# Substitutions in a minibinder against a RimJ/RimL family N-acetyltransferase

Our target is a RimJ/RimL family protein N-acetyltransferase from Actinomycetota.

Target sequence: MHFERVVTERLTLEPIGRTVAEAIVNGDVAQVEAGDGWPHDDTCDGLRMALRLGHAPGWLVVVDGVVIGDCGVHGAPDADGRVELGYGLSAAYRGRGYGSELVRAAAQALRRQPDVRQVVARGVLRENRPSRRALERAGFRVTHEDARTVSYALD

Starting minibinder: SKTALQLAEEILVQFEFYAKRHKDLVSKETVEKEYKKILELIKKIKESTENGKDTPESKKYLEEAKKILEKQRNASDLNKN

This is the structural model for those sequences.
Amino acid sequence: MHFERVVTERLTLEPIGRTVAEAIVNGDVAQVEAGDGWPHDDTCDGLRMALRLGHAPGWLVVVDGVVIGDCGVHGAPDADGRVELGYGLSAAYRGRGYGSELVRAAAQALRRQPDVRQVVARGVLRENRPSRRALERAGFRVTHEDARTVSYALD
Amino acid sequence: SKTALQLAEEILVQFEFYAKRHKDLVSKETVEKEYKKILELIKKIKESTENGKDTPESKKYLEEAKKILEKQRNASDLNKN
């Protein structure tokens, strides 16, 4: 997977270098301007997995020079070219349309890569209304749902 | 090319990630049981590997570990938003 810089109306998706990722997982965010409530616990889990597997870490989500979240993928594309998107925004920056703008831009960037045919978001909790709204507004369609979760895809 | 042991150890790393992501979807008891099963499979891969090379048995245990990971992977929480 390759994470090139993406600029949207309000966001910059800034590729995370290995050195910056290593600093973040060790509790050192001095190399960036960390927004309130970032990094989240989930941030470090994703970065640790990428570092342990030798994968590119993903993107920082930046507004006006401030890191408000992160975005990446949960592994390489599968045999059908599906890649699972993972992202998170600090609570202070939710409810402003950033989530939809982020997932749309990330999915489009990932889809441009030759081995990526589909971007998916699996097992979103039904009560996670902000994440569901962000995905639906970004054009993701429901592919599966059960009593507890909804899964989405963008072609 | 990676050996069955190397791939199984990577499966354990990925399992840990997904299990934490899915803590609200899968019971702690189920996660612990599956985690221990992957550890047992890694041990069996080590025991069935000959002179650092894969055997039919080590590849069979790898496939079992892959199935456990895929089951966990299919239940995912997208992200906090």

Every structure and every effect on binding here comes from prediction, presumably a reasonable guess but never a measurement.

## V13W + F17S + R73Q

With V13W + F17S + R73Q, predicted affinity is far lower than for the starting design, our reference. In that reference, the binder's first helix sets Val13 against the target's Arg52 and Leu53, and Phe17 against Asp45, Gly46, Met49 and His74. The binder's Arg73, on the third helix, sits near a like charge, the target's Arg122. The variant cannot be placed reliably, and we can't tell which substitution is responsible.

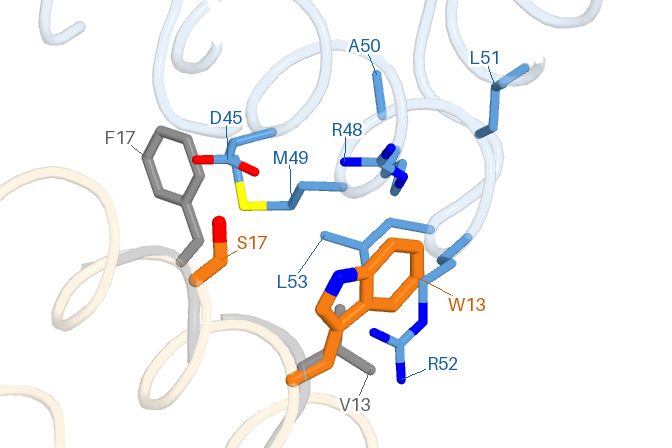
V13W and F17S are laid onto the earlier pose near the target's Asp45, Met49, Arg52 and Leu53, with old side chains gray, new ones orange and target residues blue. The close-ups each come from a single predicted structure, whose polar contacts are dashed; only those that persist from model to model count as bonds in the text.

## V13D

V13D alone is computed to be strongly unfavorable. Valine offers a nonpolar surface to the target's Arg52 and Leu53; with aspartate, no dependable binding position emerges. A nearby arginine might seem to invite an acid, but burying a charge against leucine probably costs too much.

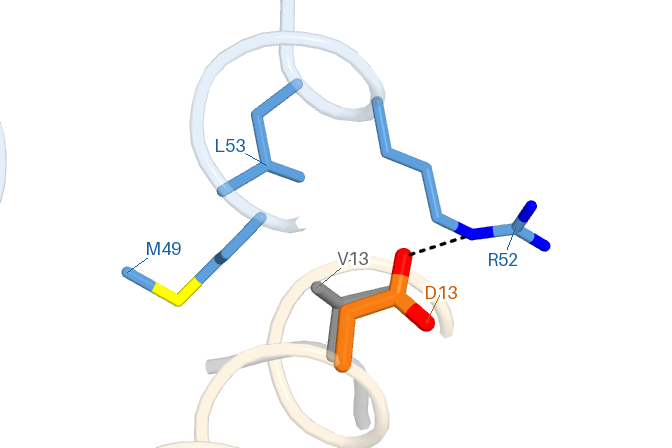
V13D is shown with the target's Met49, Arg52 and Leu53.

## F17H + Y18D

For F17H + Y18D, the modelled interaction gets weaker. Both original rings lie against the target's His74, and the binder's Phe17 also covers Met49 and part of its helix. The variant's placement is uncertain, but a smaller, polar ring and a short acid would plausibly cover this surface less well.

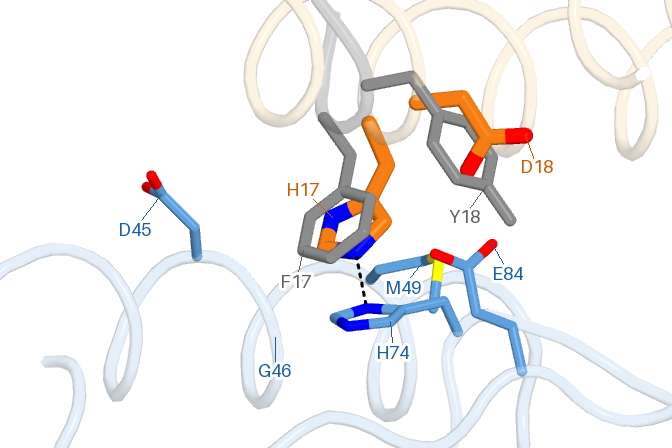
F17H and Y18D appear with the target's Asp45, Gly46, Met49, His74 and Glu84.

## E10D + D24T

E10D + D24T leaves predicted affinity essentially unchanged. The shorter acid at binder position 10 still reaches the target's Leu53, and loop position 24 makes no lasting contact either way. Elsewhere, the binder's Glu70 and Arg73 pick up contacts around the target's Arg122, without net benefit. We keep the starting reference.

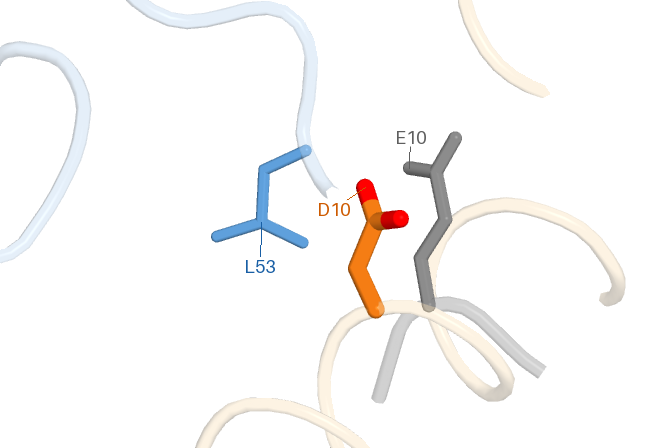
E10D is drawn beside the target's Leu53.

## E10K + R21Q + L78A

When we combine E10K + R21Q + L78A, predicted affinity decreases sharply. In the reference, the binder's Glu10 touches the target's Leu53, Arg21 forms a salt bridge with the target's Asp42, and Leu78 only grazes the surface. The variant has no trustworthy pose. Losing the salt bridge is a plausible cause, though nothing here isolates it.

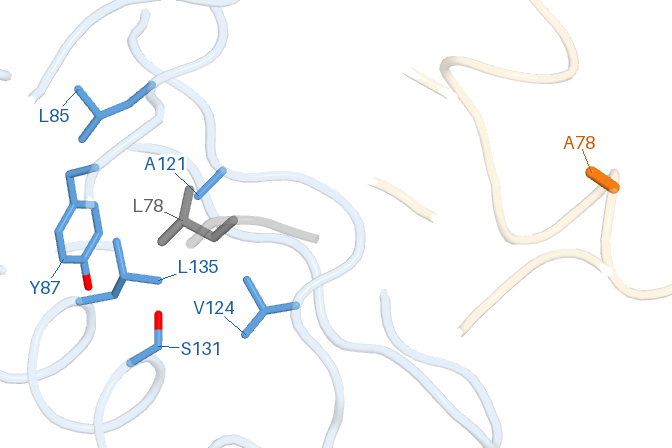
L78A is laid onto the earlier pose, among the target's Leu85, Tyr87, Val124 and Ser131.

## V13I

With V13I, the modelled interaction gets stronger. The binder's side chain meets the same target residues, Arg52 and Leu53. Isoleucine keeps valine's branched, nonpolar character and adds one carbon, so we can infer a snugger fit on the same patch. This variant becomes the reference.

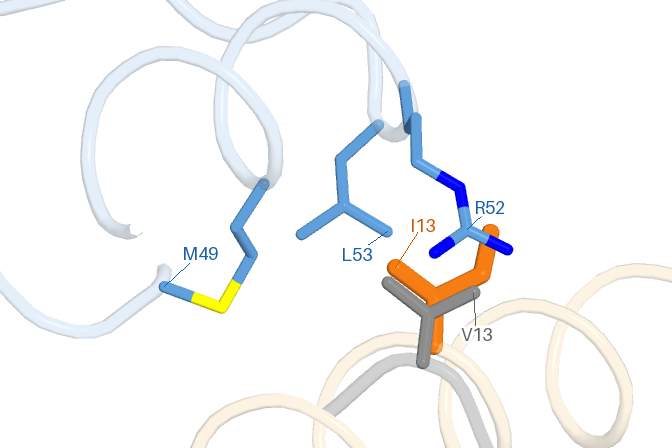
V13I is shown against the target's Met49, Arg52 and Leu53.

## Q14I + N74L

Next comes Q14I + N74L, and predicted affinity increases. The binder's Gln14 touched only Leu53 on the target; isoleucine reaches Met49 and His74 too. On the binder's third helix, Leu74 rests against the target's Arg122, which asparagine merely brushed. Both substitutions trade an amide for hydrocarbon, which probably suits these surfaces, though we can't divide the credit.

The binder also repositions. Its Arg21 gains a salt bridge to the target's Asp45 and its Leu25 meets Arg148, while its Tyr18 loses a hydrogen bond to Glu84. We carry both substitutions forward.

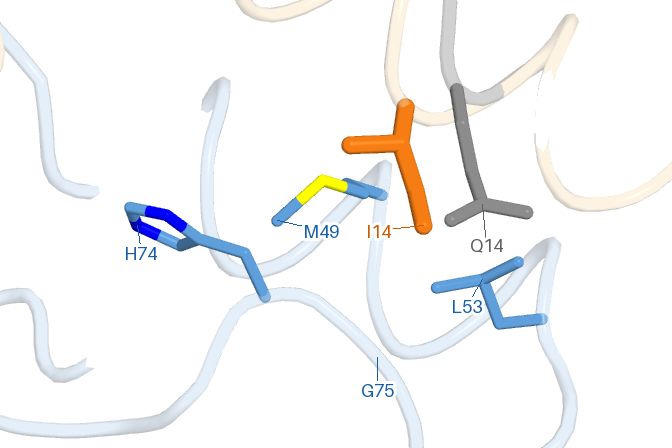
Q14I appears with the target's Met49, Leu53, His74 and Gly75.

## I13W

I13W is computed to be highly unfavorable. The binder's Ile13 now nestles among the target's Met49, Arg52 and Leu53, whereas the tryptophan variant finds no convincing position. Being hydrophobic is apparently not enough: the large, rigid ring probably doesn't fit.

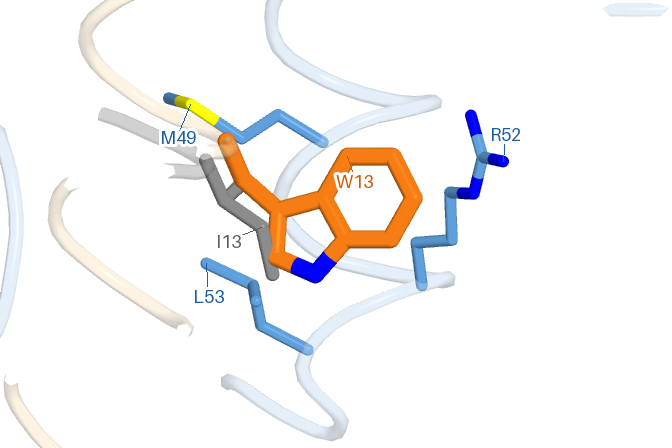
I13W is drawn with the target's Met49, Arg52 and Leu53.

## I14M + F17P

For I14M + F17P, predicted affinity is much lower. The binder's Ile14 and Phe17 both contact the target's Met49 and His74, and without them the complex can't be modelled with confidence. Methionine is still nonpolar, but proline removes the aromatic ring and tends to break helices. That makes it the likelier culprit, on chemistry alone.

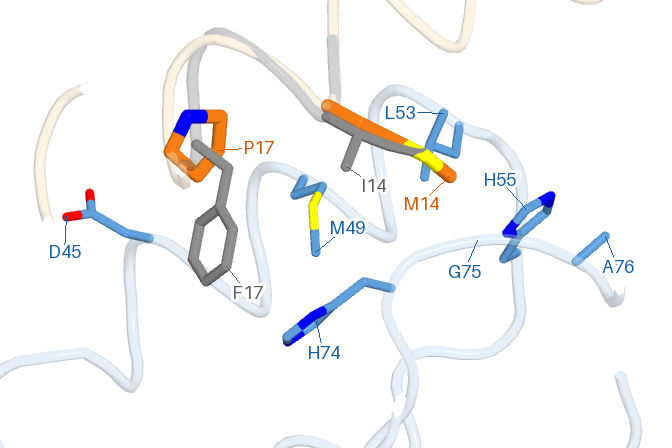
I14M and F17P are laid onto the earlier pose near the target's Asp45, Met49, Leu53 and His74.

## E16D

After E16D, the modelled interaction gets weaker. The binder's acid still pairs with the target's Arg52, but the binder moves, and its Lys20 and Arg21 lose their salt bridges to the target's Asp45. Perhaps the shorter side chain holds its partner only by drawing the helix out of position.

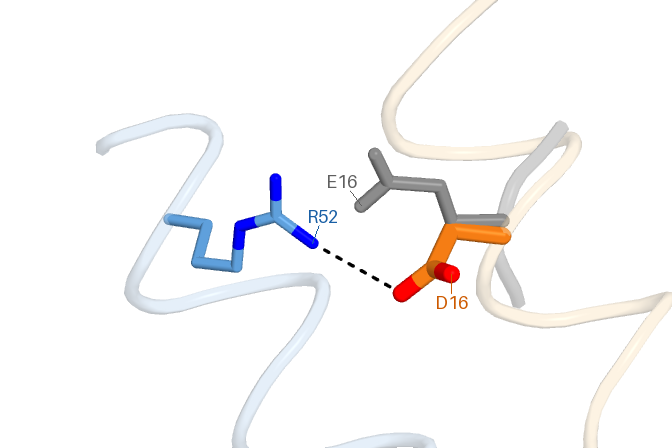
E16D is shown beside the target's Arg52.

## E10D + E34N + L78A

E10D + E34N + L78A is computed to be favorable. The binder's Asp10 keeps the contact with the target's Leu53, position 34 on the second helix has no stable partner before or after, and Ala78 largely gives up leucine's contact with the target's His74. The binder's terminal Asn81 newly leans on the target's Tyr87.

These contacts don't clearly explain the gain, and E10D brought none when paired with D24T. All three substitutions enter the reference.

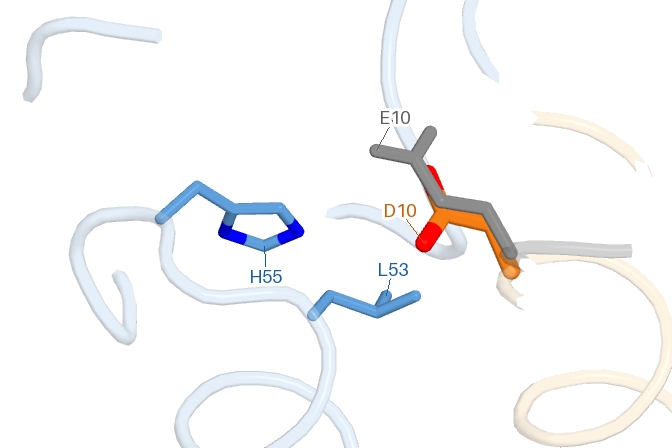
E10D appears with the target's Leu53 and His55.

## I13V + Y18T + R21Q

With I13V + Y18T + R21Q, predicted affinity decreases steeply. The binder's Val13 no longer reaches the target's Leu53. Thr18 scarcely meets the target's His74, which tyrosine both covered and hydrogen-bonded. Gln21 touches that histidine instead of forming arginine's salt bridges with Asp42 and Asp45.

The binder settles differently, and its loop finds new contacts, including His22 with the target's Glu84. These apparently can't make up for the combined losses along the first helix.

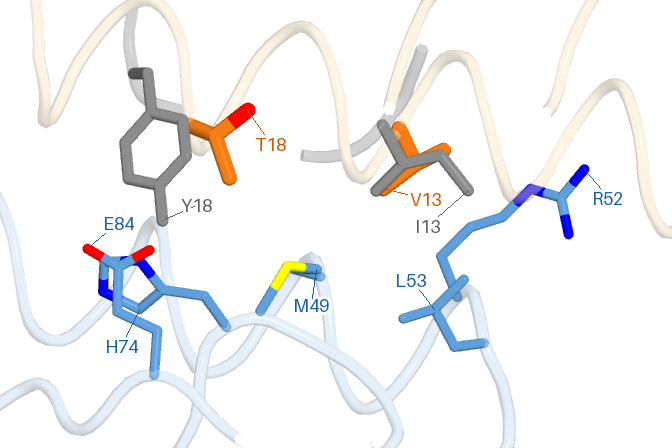
I13V and Y18T are shown with the target's Met49, Arg52, Leu53, His74 and Glu84.

## I13Q + R21N + N81S

I13Q + R21N + N81S makes the modelled interaction far weaker, and leaves the binder's position unresolved. Polar glutamine replaces the binder's nonpolar Ile13, neutral asparagine can't form salt bridges with the target's Asp42 and Asp45, and serine shortens Asn81, which hydrogen-bonded to the target's Tyr87 and Ser131. Any of them could contribute.

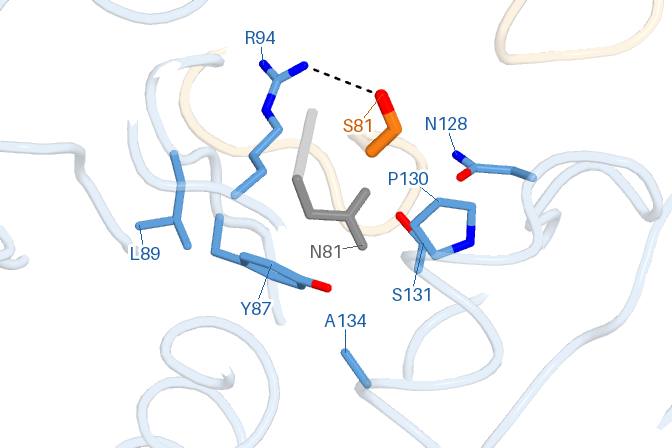
N81S is drawn among the target's Tyr87, Asn128, Pro130 and Ser131.

## I13W in the updated reference

We return to I13W, and predicted affinity is again far lower. Isoleucine's fit against the target's Met49, Arg52 and Leu53 gives way to an uncertain complex. Seeing this in a second background supports the idea of a size limit.

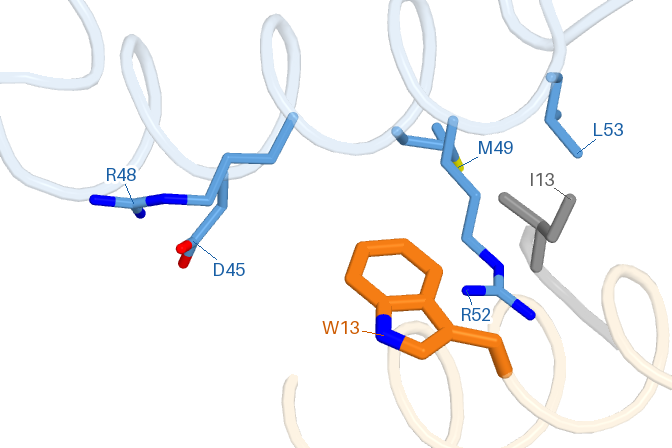
I13W appears with the target's Asp45, Arg48, Met49, Arg52 and Leu53.

## E70Q

E70Q is computed to be strongly unfavorable. Glu70, on the binder's third helix, forms a salt bridge with the target's Arg122; glutamine has nearly the same shape but hardly makes contact. The binder's Arg21 also loses its salt bridge to Asp45, and its Lys23 leaves Leu125. With only one substitution, we can reasonably infer that this negative charge helps seat the whole binder.

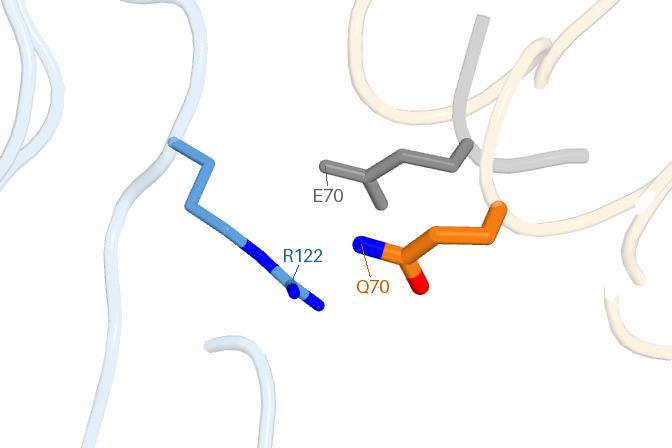
E70Q is shown beside the target's Arg122.

## F17H + R21H

Under F17H + R21H, the modelled interaction gets much weaker. The binder's His17 keeps the target's Met49 and hydrogen-bonds to its His74, but lets go of Asp45 and Gly46. His21, shorter than arginine and mostly uncharged, only skims the target's Asp42 and Asp45.

As the binder shifts, its Ile14 leaves Met49 and its Tyr18 swaps hydrogen-bond partners, from the target's His74 to Glu84. The new hydrogen bonds seem poor compensation for lost packing and salt bridges.

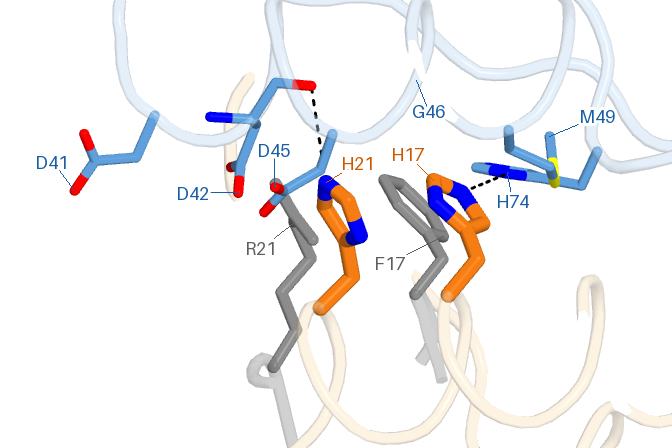
F17H and R21H are drawn with the target's Asp42, Asp45, Gly46, Met49 and His74.

## D10F + K80Q

For D10F + K80Q, predicted affinity is markedly lower, with no reliable placement. In the reference, the binder's Asp10 touches the target's Leu53, while Lys80 lies against the target's Asp42 and makes a backbone hydrogen bond with Tyr87. Phenylalanine adds bulk, and glutamine removes a positive charge beside an acid. We can't separate those effects.

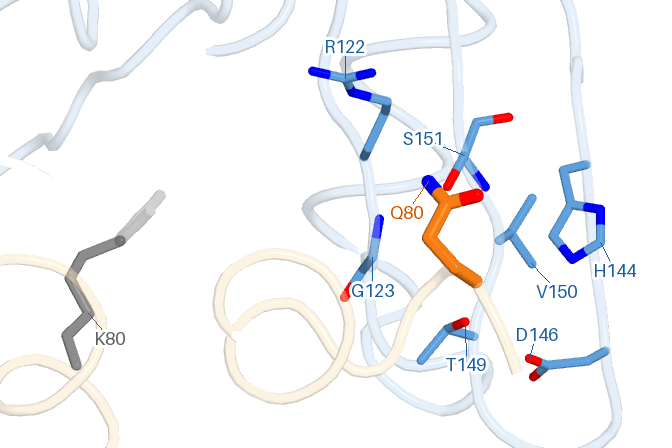
K80Q is laid onto the earlier pose, with the target's Arg122, Gly123, Thr149 and Ser151.

## I13T

With I13T, predicted affinity decreases greatly. Threonine still touches the target's Met49, Arg52 and Leu53. Elsewhere, the binder's Leu25 gains contact with Leu125 and its Asn81 loses packing against Tyr87. Threonine is branched like isoleucine, but smaller and polar, so it probably fills the site less well and puts a hydroxyl where hydrocarbon fits better.

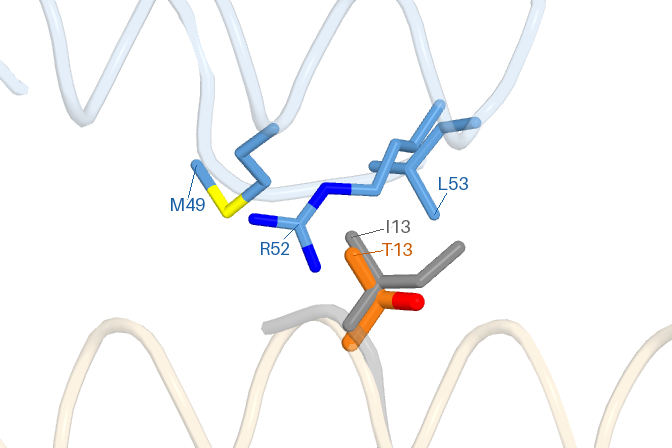
I13T is shown against the target's Met49, Arg52 and Leu53.

## What this target wants from a binder

Our best design carries E10D + V13I + Q14I + E34N + N74L + L78A. Its predicted affinity is far higher than the starting design's, and its interface is modelled with confidence.

Final sequence: SKTALQLAEDILIIFEFYAKRHKDLVSKETVEKNYKKILELIKKIKESTENGKDTPESKKYLEEAKKILEKQRLASDANKN

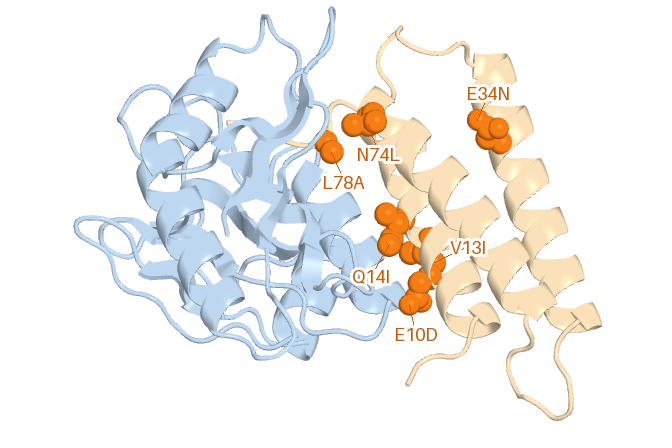
The final complex shows the target in pale blue, the binder in pale orange and the side chains that differ from the start as orange spheres.

The predictions favor a first helix that presents nonpolar side chains to the target's Met49, Leu53 and His74. Binder position 13 gives the clearest evidence: isoleucine does best, valine works, and tryptophan, aspartate and threonine are computed to be strongly unfavorable. Ile14, Phe17 and Tyr18 extend this surface, although they were only changed alongside other substitutions.

Around it, the predictions favor long, complementary charged side chains. The binder's Glu16 pairs with the target's Arg52, Lys20 with Asp45, and Arg21 with Asp42 and Asp45. On the binder's third helix, Glu70 pairs with the target's Arg122, with nonpolar Leu74 alongside. At the tail, Lys80 and Asn81 hydrogen-bond to the target's Tyr87, though their individual value is untested.

So, going by the predictions, avoid bulk or polarity at binder position 13, shortening Glu16 and neutralizing Glu70. Be wary of replacing Phe17, Tyr18 or Arg21 too, since every variant that does so has lower predicted affinity.